Minibinder design against a metal-dependent phosphohydrolase

The target is a metal-dependent phosphohydrolase.

Target sequence: MPILDSWVAAWGTLAPGADPAAVHSEGQSLISRYAEPHRRYHTLAHVTEMITAFETLTGNQLAQDRAIGVLVAWFHDAIYDPRATDNEARSADVARDVCRGLGLAARHTDVVVELIEATAAHDLPSAGVAASVHDADLWILSAPAERFDDYCAQVRQEYAHVEAPAYRAGRSLILRSFLDREQIYATPLARREWTCAARSNVDRELARLAR

Starting binder sequence: MKKKKEKNISPEAYMEIAELVFKYKKAVDNGDSDKDKILEKLFALFKKNPNAYHIAIQILSDFNEIFKKAQ

The predicted pose of the binder on its target:
């Protein structure tokens, strides 16, 4: 199944002795989670966009590091409830249980879990796989304008339960927090190639939210 | 004493704080007794993440600007 190609390949790199049927079954379980009816942005399309961006950022890095980042992308929104504030911690718990059950080495499991938890606040990491995961998760800010505007509409739909004044206030603060950083992105490639589009997109959305 | 590191909060936490601050303001303006339950939830968030209080104040300020433009 082409949808699971990145998942299967990452397990082949990190845990070649893992049971192929169990790897496939866990991948199908994740697909089912990303198909949940309340999801609009936080779907398999987001996972795919994040993996594509991550692979662009890591084309010359070690295979193990690239595979870890792919697993992080697959797991990082496995639990998603817009009414909760611990989604990333719960997603990390899912990842820990699956990684241990499939026989991933503890050191790799710990890294996957730590990187998932780091996506919660988008703290700016200094280097390595963490920086590439961070930037890939935020590639959407730099997307072509039509895709970025769709992303904003999708997030609004996920927060449909939030009244418009509260949504505008909270969303504006989130988006301003990215612009207020010295650097939005951590990796040299993303800093060079994504920053201008990201600032333009975020400025446009902030103006729309202010109306 | 241990070094204190404040972490950024998740987008979901920003949204929860914004929703609670808005509901609290409405409850206060309407004289609704539910304001105390809302304040309890806000204080729980302040204990969980030290930045939540600062964010709630920022959101209240932004709330006032948004309502001015809606008028």
């Amino acid at each position: 199944m082409p949808i699971l190609d990145s998942w299967v390949a990452a397990w082949g790199t990190l845990a070649p002795g893992a049971d192929p049927a169990a790897v496939h079954s866990e991948g199908q379980s994740l697909i089912s989670r990303y198909a949940e009816p309340h999801r609009r942005y936080h779907t398999l399309a987001h996972v795919t966009e994040m993996i594509t961006a991550f692979e662009t950022l890591t084309g010359n890095q070690l295979a193990q590091d690239r595979a870890i980042g792919v697993l992080v992308a697959w797991f990082h929104d496995a639990i998603y409830d817009p009414r909760a504030t611990d989604n990333e911690a719960r997603s990390a718990d899912v990842a820990r249980d699956v990684c241990r059950g499939l026989g991933l080495a503890a050191r790799h499991t710990d890294v996957v879990v730590e990187l998932i938890e780091a996506t919660a606040a988008h703290d700016l990491p200094s280097a390595g796989v963490a920086a590439s995961v961070h930037d890939a998760d935020l590639w959407i800010l730099s997307a072509p304008a039509e895709r970025f505007d769709d992303y904003c509409a999708q997030v609004r739909q996920e927060y449909a339960h939030v009244e418009a004044p509260a949504y505008r206030a909270g969303r504006s603060l989130i988006l301003r927090s990215f612009l207020d950083r010295e650097q939005i992105y951590a990796t040299p490639l993303a800093r060079r190639e994504w920053t201008c589009a990201a600032r333009s997109n975020v400025d446009r959305e902030l103006a729309r939210l202010a109306r | 004493m241990k070094k204190k590191k404040e972490k950024n909060i998740s987008p979901e936490a920003y949204m929860e704080i914004a929703e609670l601050v808005f509901k609290y303001k409405k409850a206060v303006d309407n004289g609704d007794s539910d304001k105390d339950k809302i304040l309890e939830k806000l204080f729980a968030l302040f204990k969980k993440n030290p930045n939540a209080y600062h964010i709630a104040i920022q959101i209240l300020s932004d709330f006032n600007e948004i309502f001015k433009k809606a008028q």

All structures and binding outcomes described here are computed predictions, not measurements.

1. D62Y, in helix 3 of the binder, is predicted to weaken binding relative to the starting design, which serves as the template. Asp62 forms a salt bridge with target Arg176, and a bulky, neutral tyrosine cannot supply that charge. Losing the ion pair is a plausible cause, but the variant has no reliable modelled position on the target, so its contacts are unknown. Asp62 stays.

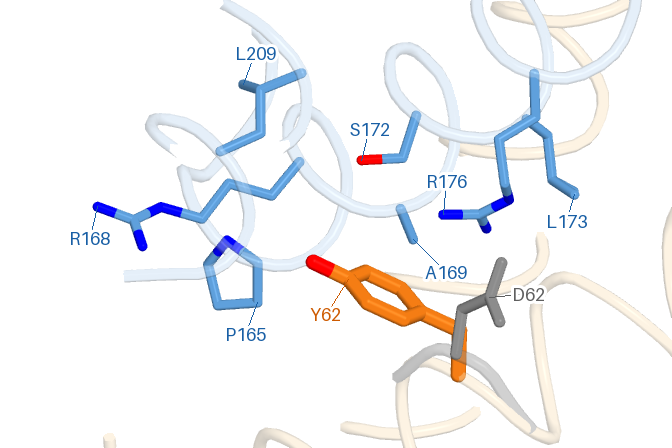
D62Y near target Leu173 and Arg176, with the variant laid onto the template's pose, the old side chain in gray, the new one in orange and target residues in blue. Only one of the repeated predictions is pictured each time, with dashes for its possible hydrogen bonds; the text counts only contacts that most of the models share.

2. N8K, in the loop before binder helix 1, leaves predicted binding about the same. Asn8 rests against target Ala121 and hydrogen-bonds to Asp123, while lysine keeps only the Ala121 contact. That hydrogen bond therefore seems to contribute little. The template keeps Asn8.

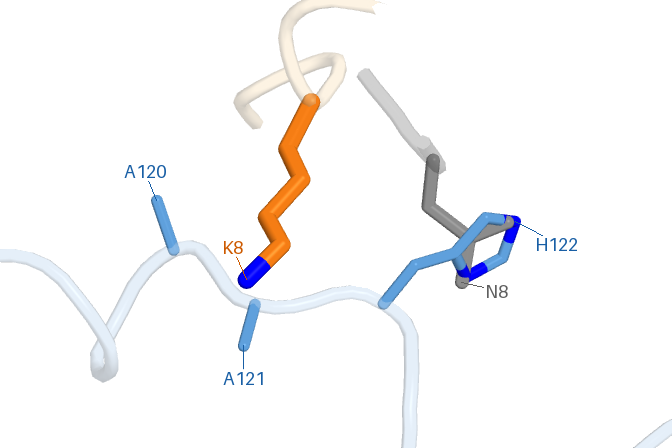
N8K beside target Ala120, Ala121 and His122, with the old binder laid onto the new pose.

3. P11T, at the start of helix 1, is disfavored by the calculation. Pro11 sits against target His122 and Ile174, bridging a loop and a helix, and the threonine variant cannot be placed with confidence. Proline's rigid, nonpolar ring may both fit this spot and fix the start of the helix better than a polar, branched side chain does. Pro11 is retained.

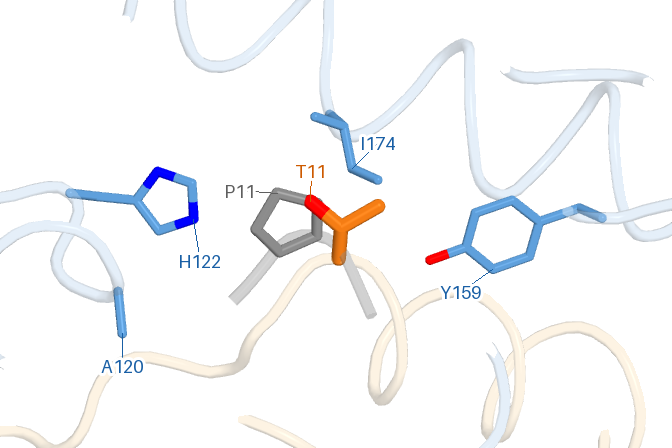
P11T with target Ala120, His122, Tyr159 and Ile174.

4. A13T, in helix 1, gives a predicted gain. Alanine and threonine alike only graze target Thr85, so the contacts do not explain the improvement. Thr13 enters the template.

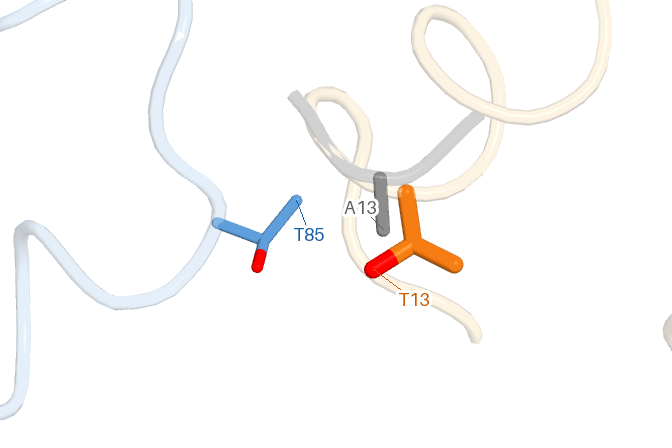
A13T next to target Thr85.

5. N8H in the loop and F22A in helix 1 together give a predicted loss. In the template, Asn8 meets target Ala121 and hydrogen-bonds to Asp123, while the Phe22 ring covers target Glu163, Pro165 and Ala166. No dependable pose emerges for the variant. Removal of the ring is the likelier cause, since position 8 tolerates lysine, but this variant does not separate the replacements. Neither is kept.

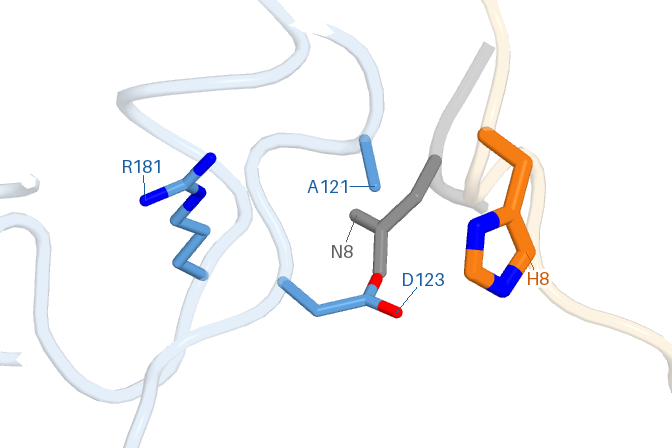
N8H with target Ala121, Asp123 and Arg181.

6. E16K, in helix 1, is strongly favored by the calculation. Glu16 lies against target Thr85, and lysine preserves that contact while adding a hydrogen bond to the backbone of target Arg83. Its amino group can donate to a backbone carbonyl, which a carboxylate cannot do. A positive charge may also suit a stretch of the target that includes Asp81, Asp86 and Glu88. Elsewhere, binder Ser10 gains contact with target Ala120, and binder Phe63 loses contact with target Ala166. Lys16 is carried forward.

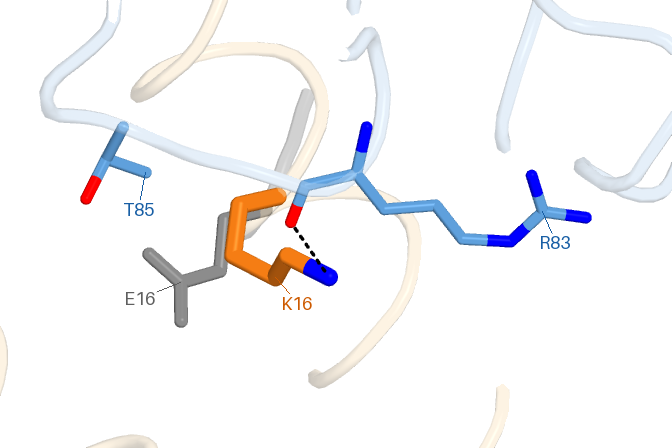
E16K beside target Arg83 and Thr85.

7. Y14M, also in helix 1, is predicted to strengthen binding. Both side chains lie against target Leu173 and Ile174, so the gain involves no new partner, and it comes despite binder Ala18 easing away from target Ala166. Flexible, nonpolar methionine may conform to this aliphatic surface better than a rigid ring with a hydroxyl. Met14 joins the template.

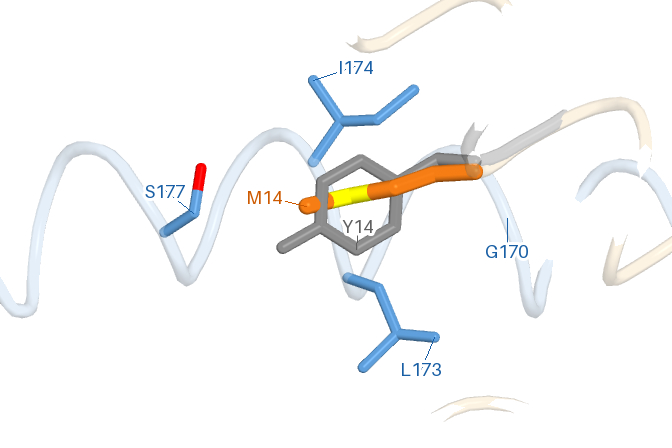
Y14M with target Gly170, Leu173, Ile174 and Ser177.

8. F22Y makes no clear difference to predicted binding. Tyrosine covers target Glu163, Pro165 and Ala166 just as phenylalanine does, suggesting that the ring does the work and the hydroxyl adds little. A backbone hydrogen bond between binder Asn8 and target Asp123 disappears without evident cost. The template keeps Phe22.

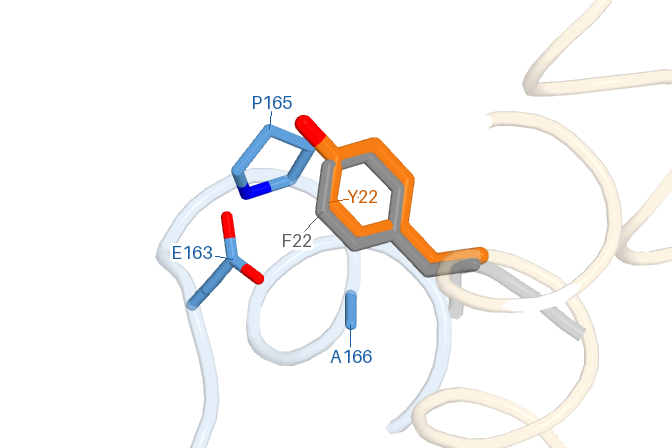
F22Y beside target Glu163, Pro165 and Ala166.

9. E12Q, in helix 1, is neutral in the calculation. Glu12 contacts and hydrogen-bonds to target Asn87, but lies close to the like charge of target Glu88. Glutamine maintains the Asn87 interactions and hydrogen-bonds to Glu88 as well. The contacts look more favorable, yet they bring no clear predicted benefit, and the template is unchanged.

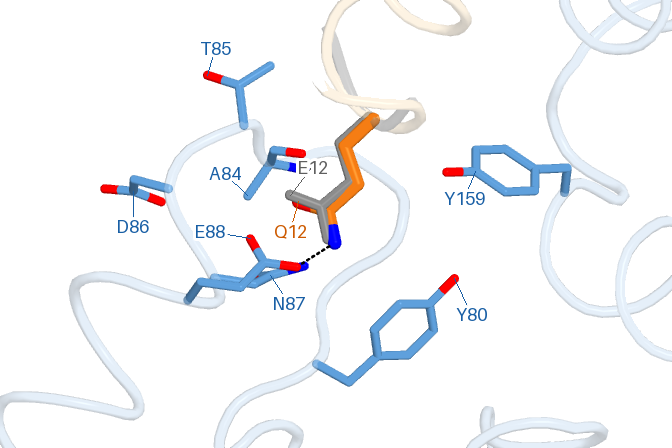
E12Q among target residues including Tyr80, Thr85, Asn87 and Glu88.

10. I9Y, in the loop before helix 1, is predicted to weaken binding. Ile9 only brushes target Ala121, and tyrosine makes similarly faint contact with Ala120 and Ala121. Binder Glu12 also gains contact with target Tyr80. These changes do not account for the loss. Ile9 stays.

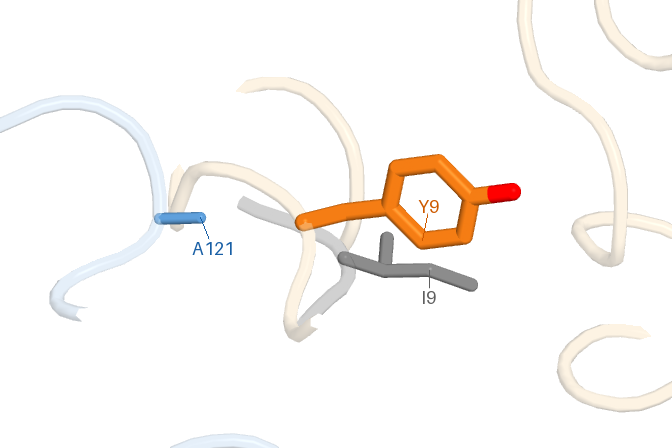
I9Y next to target Ala121.

11. M15S and A18M, both in helix 1, produce a large predicted loss. Met15 nestles among target Tyr159, Tyr167, Gly170, Arg171 and Ile174, whereas Ala18 lightly meets target Ala166 and Gly170. The variant's position on the target is uncertain. A small, polar serine would probably leave the Met15 pocket unfilled, and methionine at position 18 might crowd the target helix. Either or both could be responsible, and neither replacement is adopted.

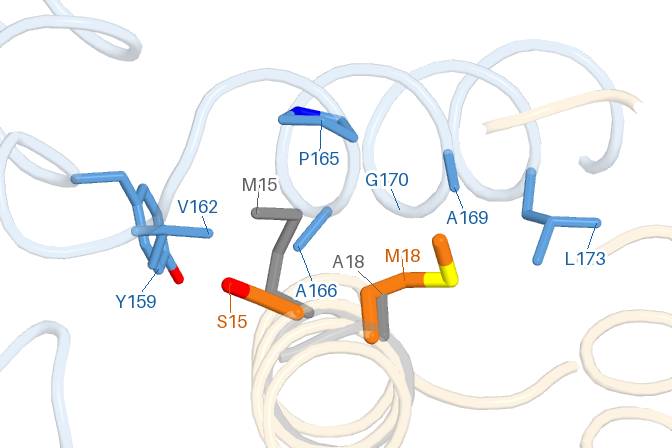
M15S and A18M near target Tyr159, Ala166 and Gly170, with the variant laid onto the template's pose.

12. N8G leaves the prediction essentially unchanged. Asn8 contacts target Ala121 and has a backbone hydrogen bond with Asp123, while glycine only skims those residues. Together with N8K, this suggests that position 8 depends little on a particular side chain. Asn8 remains in the template.

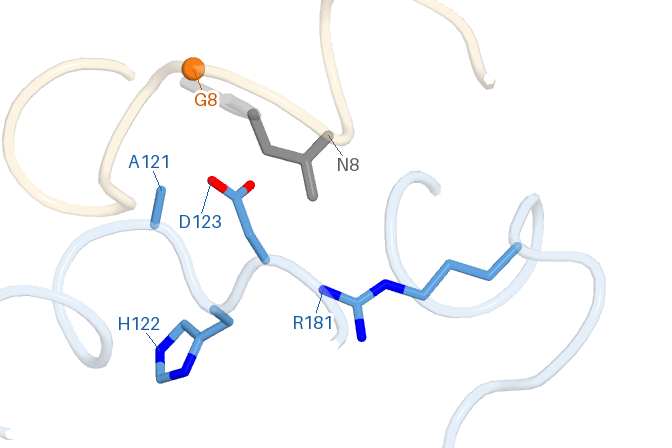
N8G with target Ala121, His122, Asp123 and Arg181.

13. F22M is strongly disfavored by the calculation. Methionine still reaches target Pro165 and Ala166 but loses the contact that phenylalanine makes with Glu163. Hydrophobicity alone appears insufficient here, perhaps because a flat ring lies better across the proline and its neighbors. An aromatic preference also fits the tolerated tyrosine and the predicted loss in the variant containing F22A. Phe22 is retained.

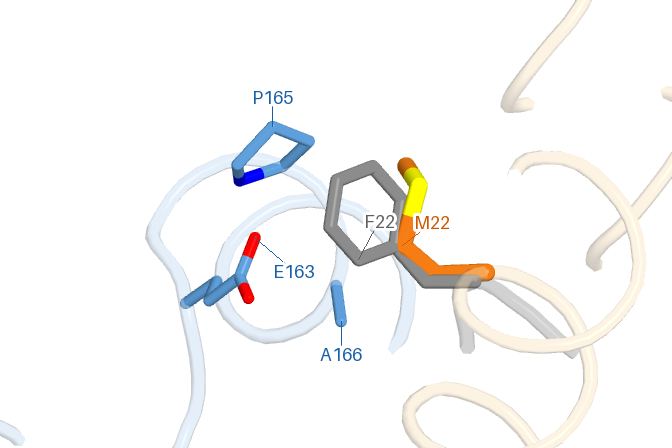
F22M beside target Glu163, Pro165 and Ala166.

14. K5Y and S10D, both in the binder's N-terminal loop, give a predicted loss. Lys5 grazes target Leu124, whereas tyrosine finds no consistent partner. Ser10 lightly touches target Ala120 and Ala121, and aspartate sits more firmly against Ala120 but brings a negative charge close to target Glu88. The backbone hydrogen bond between binder Asn8 and target Asp123 is also lost. Repulsion may contribute, although the effects of the replacements cannot be separated. Both are dropped.

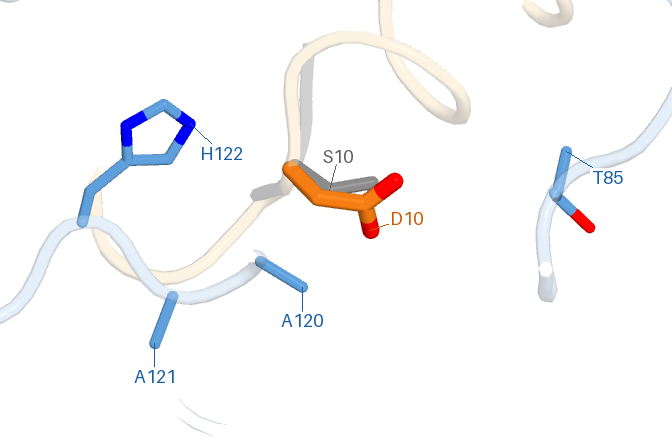
S10D with target Thr85, Ala120, Ala121 and His122.

15. E12Q in helix 1, combined with I59F in helix 3, is predicted to strengthen binding. Gln12 keeps the contact and hydrogen bond with target Asn87 while removing the like charge near Glu88. Ile59 reaches only target Leu173, but phenylalanine spreads across Ala169, Gly170 and Leu173, where the small alanine and glycine probably leave room for a ring. Binder Ala18 also settles back against target Ala166. Because E12Q alone is neutral on the same template, I59F probably supplies the gain, though it is tested only alongside Gln12. Both replacements are kept.

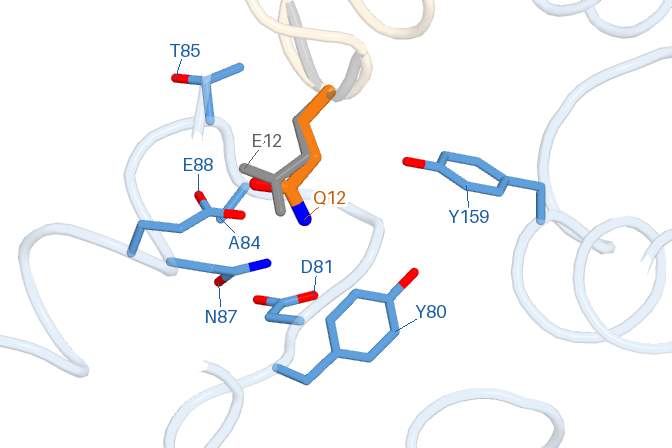
E12Q among target residues including Tyr80, Asn87, Glu88 and Tyr159.

The best design overall is variant 15, which carries E12Q, A13T, Y14M, E16K and I59F. The calculation strongly favors it over the starting design, and its interface is predicted with confidence.

Final binder sequence: MKKKKEKNISPQTMMKIAELVFKYKKAVDNGDSDKDKILEKLFALFKKNPNAYHIAIQFLSDFNEIFKKAQ

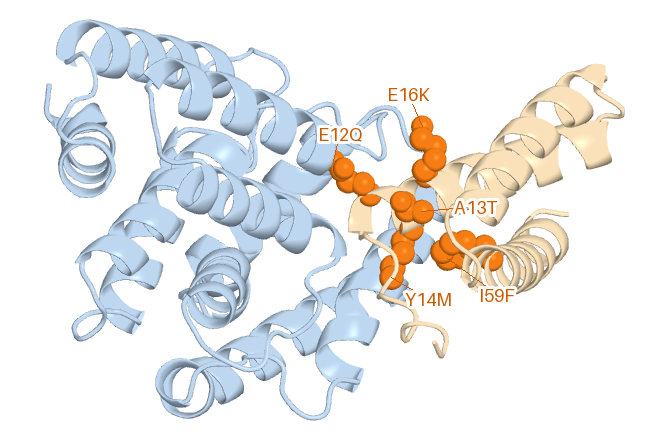
The whole final complex, with the target in pale blue, the binder in pale orange and the side chains that differ from the start as orange spheres.

The predictions favor a binder that covers the target surface from Pro165 to Ile174 with well-fitted nonpolar side chains. On binder helix 1, that means proline at position 11 against target His122 and Ile174, methionine at 14 against Leu173 and Ile174, and methionine at 15 in the pocket by Tyr159 and Tyr167. Position 22 calls for an aromatic ring, either phenylalanine or tyrosine, over target Glu163, Pro165 and Ala166. On helix 3, phenylalanine at 59 appears to suit the patch at target Ala169 and Gly170. Binder Ile55 and Phe63 extend this cover in the final model, though neither is varied.

Around that core, the predictions favor lysine at binder position 16, donating to the backbone of target Arg83, and aspartate over tyrosine at 62, although its starting salt bridge is not among the final contacts. Binder Lys26 pairs with target Glu163 but is untested. Threonine is preferred to alanine at 13 for no evident reason, while position 12 accepts glutamate or glutamine, and position 8 accepts asparagine, lysine or glycine.

The replacements to avoid, by these predictions, are those that remove the ring at 22, put threonine at 11 or put tyrosine at 9 or 62. With less certainty, because the evidence comes from paired replacements, the calculation also argues against shrinking Met15, enlarging Ala18 and placing an acidic residue at position 10 near target Glu88.